User: How does this 63-residue minibinder sit on its target, a bacterial DUF4145 domain-containing protein?

Target: MALNDEIITQIDEILGRYKTLRSRSKWSDLSDLNDTGEPTAILTLICDTVKRFAPPRSQYSESVSRLLQEYGPDGCGAITPAMGVLSALRDAYSSGYSRRFAELVHAELFSDFLEMSEYLLSEGFKDPAAVIIGSVLEEHLRQLCVKNSIDINAPSGKPKKADQLNADLAGQGVYSKLDQKSVTGWLDLRNRAAHGKHNEYTMEQVTILLTSVQNFMTRIPA

Starting design: MRLDDDDDDDDDEDYREVMEALRRNFRALRERFKGRSPTTQELIREVFEAFERALEREFEARR

Predicted complex (target, then binder):
Amino acid sequence: MALNDEIITQIDEILGRYKTLRSRSKWSDLSDLNDTGEPTAILTLICDTVKRFAPPRSQYSESVSRLLQEYGPDGCGAITPAMGVLSALRDAYSSGYSRRFAELVHAELFSDFLEMSEYLLSEGFKDPAAVIIGSVLEEHLRQLCVKNSIDINAPSGKPKKADQLNADLAGQGVYSKLDQKSVTGWLDLRNRAAHGKHNEYTMEQVTILLTSVQNFMTRIPA
Amino acid sequence: MRLDDDDDDDDDEDYREVMEALRRNFRALRERFKGRSPTTQELIREVFEAFERALEREFEARR
């Protein structure tokens, strides 16, 4: 549950802010506080928080979008159902169901990193692009290990290196030995970039690395 | 794809603009994922640091 504790804490802060406002209000939609702007502020926080922590197109995100469309961003009538959505999201995280949400959040982050690497390549910067791509690949391997109940730490307590994660995943049959060889090659290119060996590879090889890692992650989702 | 080969100052300004744009993107990512798990925050930090080192090395190699 350590993975989700900060998310739960932020949600609980918002729930607590609502409770404080509710104690000063006659109505659950806080409509008697409209002159202060506080109902609009808490509605904005609730909806923003659901959009940050729920997967896109999830029932959570869709419900919030419908409420904002139906009531408007200042519509107090949305507060009570939006609080319900936030509470349901909180319960999903606290129950451990949230592993799927964490996977979708990481996929969104990885997409952003890979877009950054594509921009770097378009500007002629192959070394930082290769490093970003390799970092995304390594974390994808780590998430695959977690998904498949493979230890990500060595017996010493130190994190396993990317080559060990790769070997363990192939050994468990998460992907083929041919895939293992491909991943080994991709990690080797990242290591050369990270050590400043930029004369040992080309822009074209990094472009292929980007496409290869993208296809691999799509075929073998974490 | 053509570098302007008549002015090192123009090349330096282009690199600074790329560097600043990416720094803004990483700051925006940190803000967007603020409150996510410590593992997610650690990943963003590690990628940002690795990116800065690699970009700085390539920028210096072009000078």

Advisor: It has two helices joined by a loop, but the calculation cannot place it reliably. All structures and binding effects here are predictions, not measurements, and may be mistaken.

User: What does D to R at position 12 of the binder do?

Advisor: Predicted binding is essentially unchanged, so the start remains the running best. Reversing this first-helix charge leaves the placement uncertain.

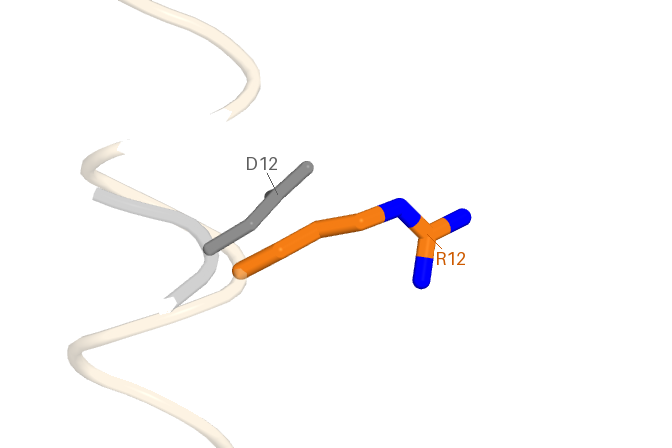
D to R at position 12, old side chain gray and new orange, with no target residue (otherwise blue) near enough to draw. These views use one predicted model apiece and draw its polar contacts as dashes; the text counts only contacts that most of the models share.

User: And V to F at position 18, K to G at 34 and A to R at 54?

Advisor: The calculation disfavors this mutant. Both helices gain bulk and the loop gains flexibility, but without a reliable pose, contacts cannot explain it.

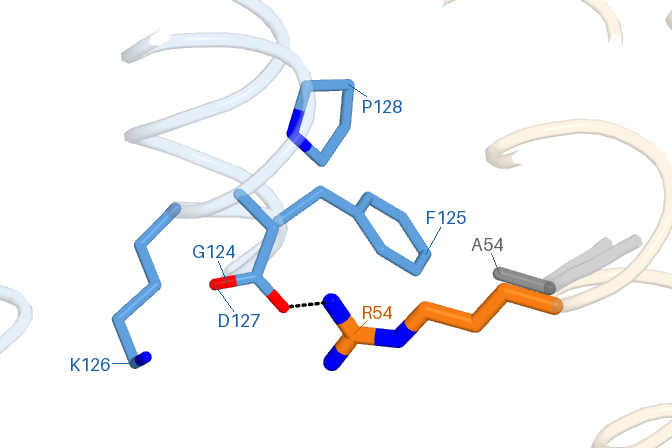
A to R at position 54, with target G124 through P128.

User: R to L at position 36, E to Y at 58 and R to N at 62?

Advisor: These are predicted to weaken binding. The loop and second helix lose charged side chains, and docking stays unresolved.

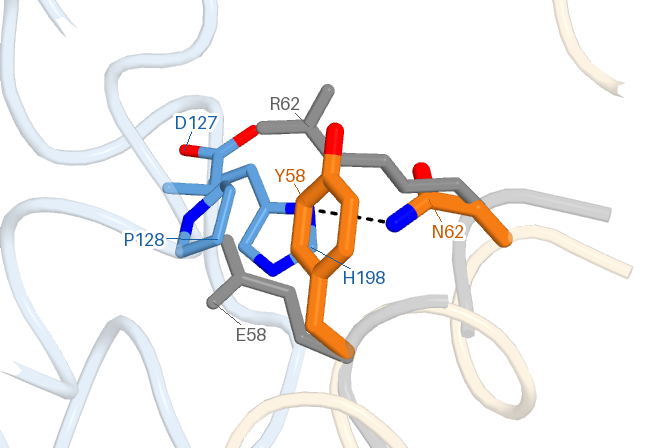
E to Y at position 58 and R to N at 62, with target D127, P128 and H198.

User: P to K at position 38, A to K at 54 and E to Q at 58?

Advisor: This mutant is predicted to bind more weakly. Its second helix is more positive but finds no definite site.

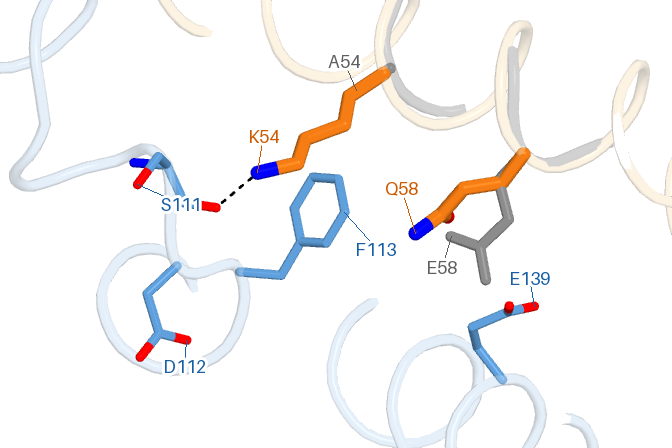
E to Q at position 58 and A to K at 54, with target D112, F113 and E139.

User: What about E to R at position 58 alone?

Advisor: It is disfavored by the calculation. The glutamate may be useful, though neither pose is clear enough to show why.

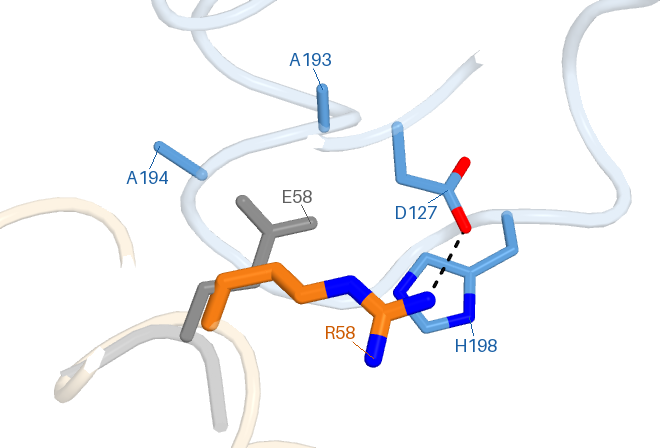
E to R at position 58, with target D127, A194 and H198.

User: Y to E at position 15, L to Q at 55 and R to V at 62?

Advisor: Together they are predicted to weaken binding, so the start stands. Losing hydrophobic surface at 15 and 55 might matter, but placement remains uncertain.

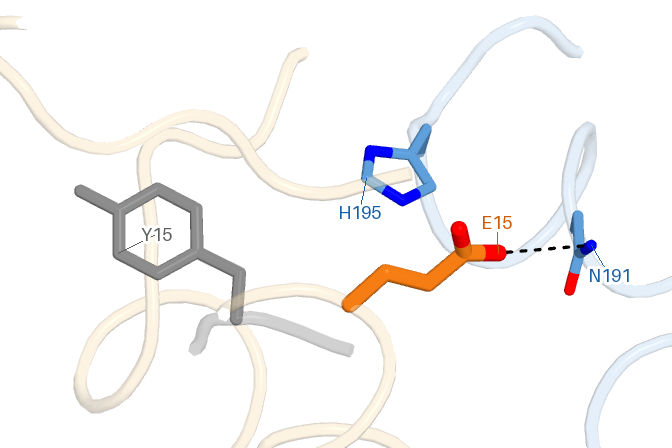
Y to E at position 15, with target N191 and H195.

User: D to R at position 14, E to R at 17 and A to G at 50?

Advisor: This mutant is predicted to bind far more tightly and becomes the running best. A defined pose emerges. On the first helix, R14 rests against target E123 and F125, and R17 forms a salt bridge with E123. On the second, G50 grazes target V131. Replacing acids with arginines plausibly turns repulsion from E123 into attraction, but no single substitution can take the credit.

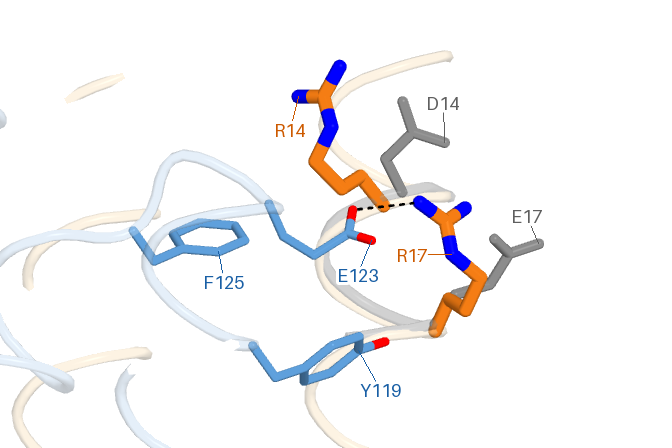
D to R at position 14 and E to R at 17, with target Y119, E123 and F125.

User: N to K at position 25?

Advisor: It is predicted to strengthen binding and is carried forward. On the first helix, N25 touches target M116. The longer, positive lysine keeps that contact and reaches target D112 to form a salt bridge, which probably explains the gain.

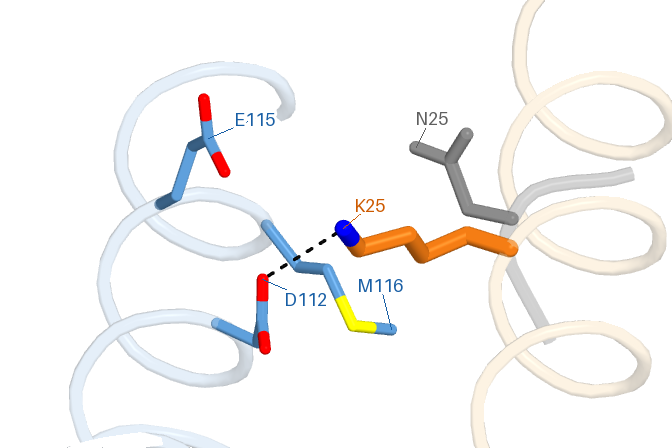
N to K at position 25, with target D112, E115 and M116.

User: V to T at position 18, R to K at 32 and R to A at 36?

Advisor: Predicted binding holds level, and the running best stays. T18 keeps valine's contacts with target E123 and F125 but loses Y119. K32 preserves the salt bridge to target D112, while A36 gives up the loop's hold on target R52, F53 and V105. New contacts elsewhere, including a hydrogen bond from binder T40 to target H106, may compensate.

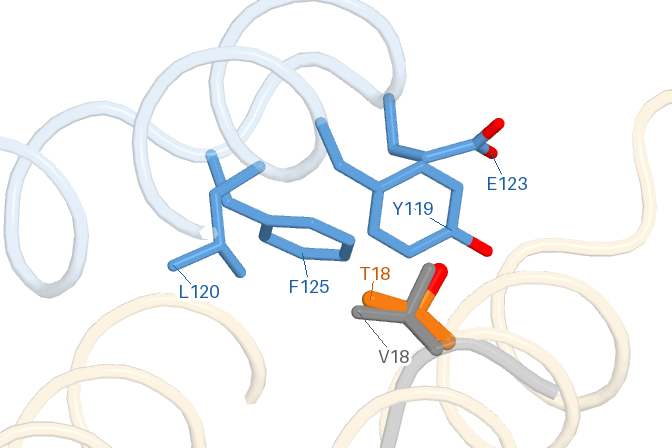
V to T at position 18, with target Y119, E123 and F125.

User: R to Q at position 36?

Advisor: The calculation has no clear preference, so R36 stays. Like arginine, glutamine hydrogen-bonds to the target's R52 backbone and touches V105. It trades target F53 for P56 and a hydrogen bond to the target's A54 backbone, suggesting that this loop position does not need a charge.

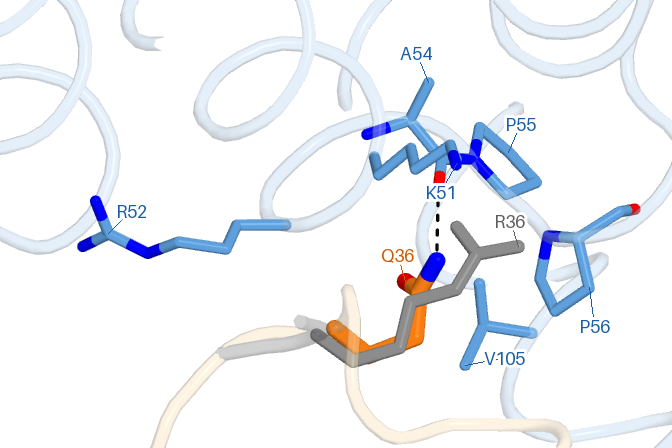
R to Q at position 36, with target R52, A54, P56 and V105.

User: A to L at binder position 54?

Advisor: This is predicted to weaken binding greatly. The second-helix alanine nestles against target D127, P128 and V131. Leucine exchanges D127 for A194, while binder L22, R36 and V47 lose contacts with target Y119, R52 and I132, respectively. The extra bulk may pry the surfaces apart.

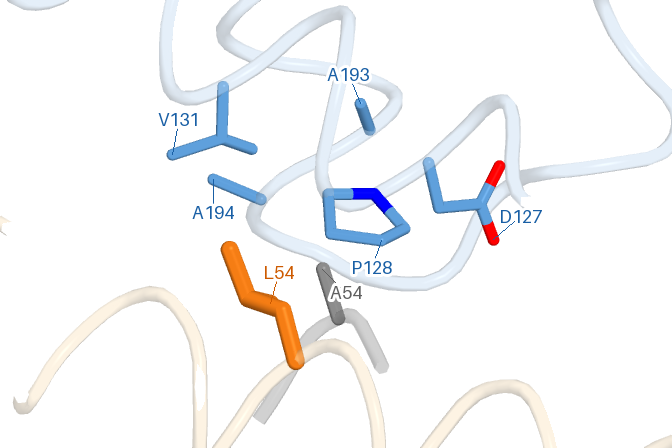
A to L at position 54, with target D127, P128, V131 and A194.

User: V to N at position 47, A to W at 54 and R to F at 57?

Advisor: The calculation strongly disfavors this mutant. The binder shifts: position 47 leaves target F113 and I132 for L104, W54 retains only target V131, and F57 loses arginine's hydrogen bond to the target's A194 backbone. Crowding at 54 and polarity at hydrophobic position 47 could both contribute.

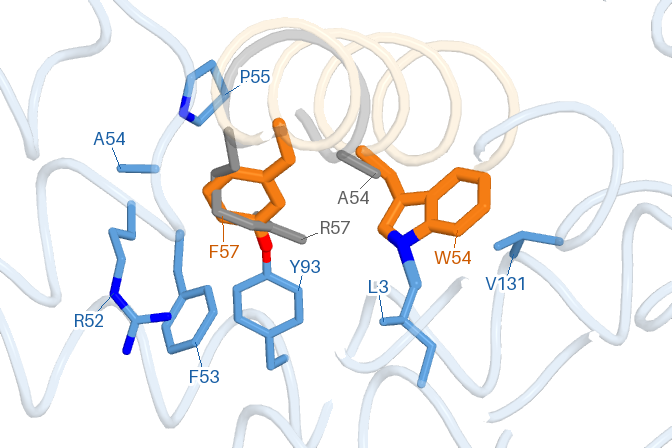
A to W at position 54 and R to F at 57, with target R52, F53, Y93 and V131.

User: A to E at position 54?

Advisor: This mutant is predicted to bind far more weakly. Glutamate touches target P128 and V131 but loses D127, and binder E58, A61 and R62 lose contacts farther along the helix. Repulsion from D127 may contribute, but neutral leucine also fares badly, so size is the likelier shared cause.

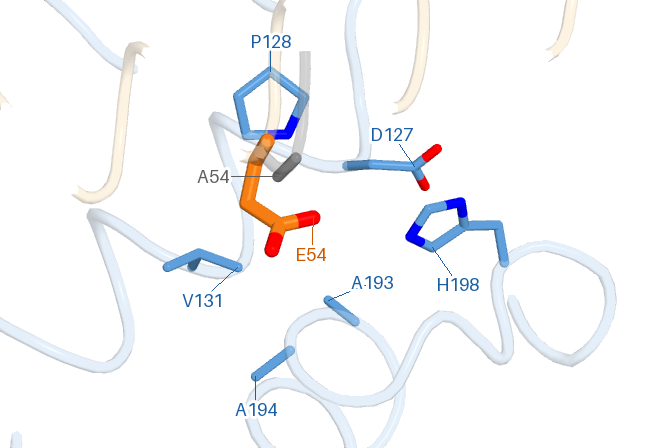
A to E at position 54, with target D127, P128 and V131.

User: F to A at position 51?

Advisor: The calculation favors it, making this the running best. Both side chains touch target I132 from the second helix. Elsewhere, binder R14 gains a salt bridge to target E123 and contact with F125, and binder F33 meets target E108, although binder L22 loses target Y119 and L120. Removing the ring may let the helices settle more comfortably.

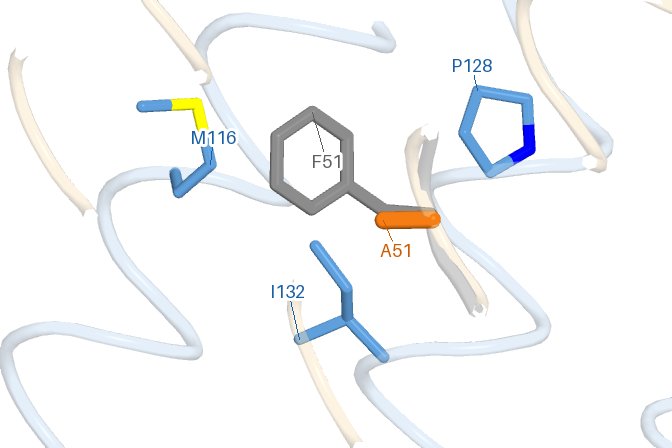
F to A at position 51, with target M116, P128 and I132.

User: R to E at position 57?

Advisor: Predicted binding hardly changes, so R57 remains. Glutamate only brushes target A194 and G196, losing the hydrogen bond to A194's backbone, and binder R32 loses its salt bridge to target E108. Neither interaction appears essential.

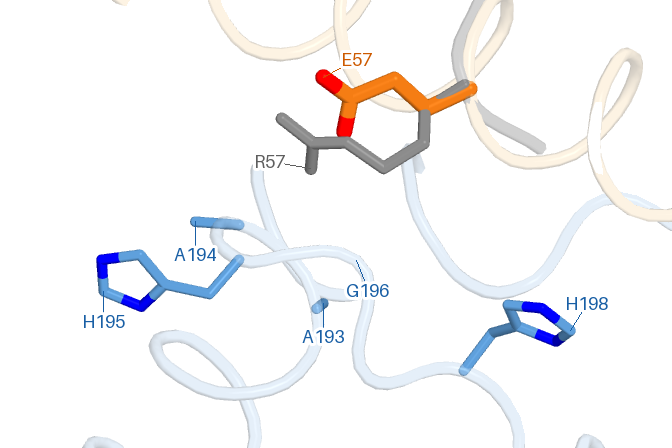
R to E at position 57, with target A194, G196 and H198.

User: E to R at position 20?

Advisor: The calculation is indifferent, and E20 stays. Neither side chain steadily engages the target from this first-helix position, and binder F33 loses contact with target E108 at no evident cost.

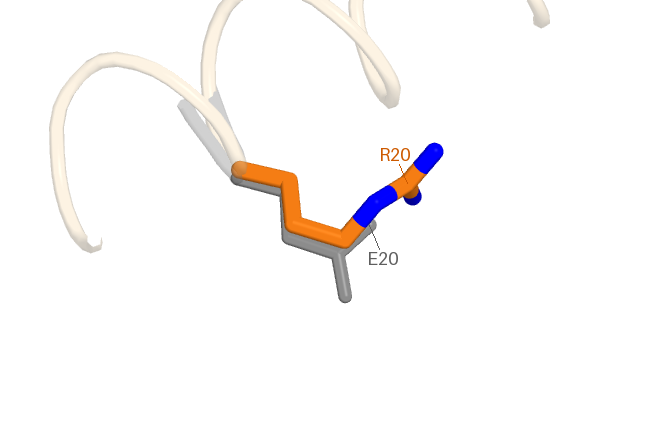
E to R at position 20, with no target residue near enough to draw.

User: Which design is best overall?

Advisor: The one carrying R14, R17, K25, G50 and A51: MRLDDDDDDDDDERYRRVMEALRRKFRALRERFKGRSPTTQELIREVFEGAERALEREFEARR

It has a confidently modelled interface and is predicted to bind far more tightly than the start.

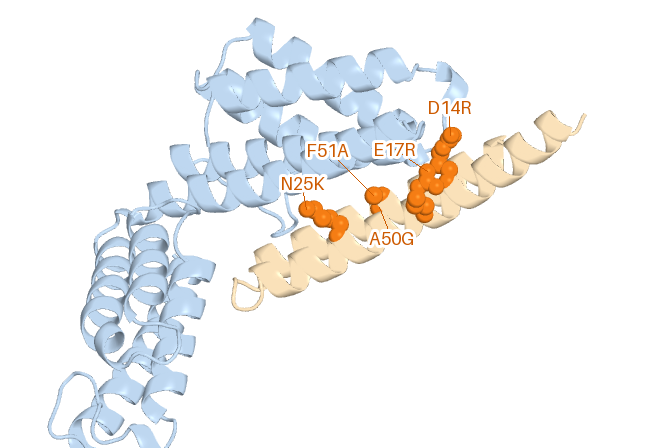
The final complex, target pale blue and binder pale orange, with substituted side chains as orange spheres.

User: What does this target want from a binder?

Advisor: The predictions favor positive first-helix side chains facing the target's acids: R14 and R17 at E123, K25 at D112 and E115, and R32 at E108 and D112.

Hydrophobic contacts fill out the modelled interface. Binder L29, L43, V47 and F48 gather around target F113, binder F33 and I44 cover target L109, and binder V18 and L55 meet target F125. Binder E58 and R62 hydrogen-bond to the target backbone between G124 and D127.

On the second helix, the predictions favor small residues: alanine at 51 and especially 54, with glycine at 50 at least tolerated. They allow some variation at 20, 36 and 57, but argue against bulky or acidic side chains at 54.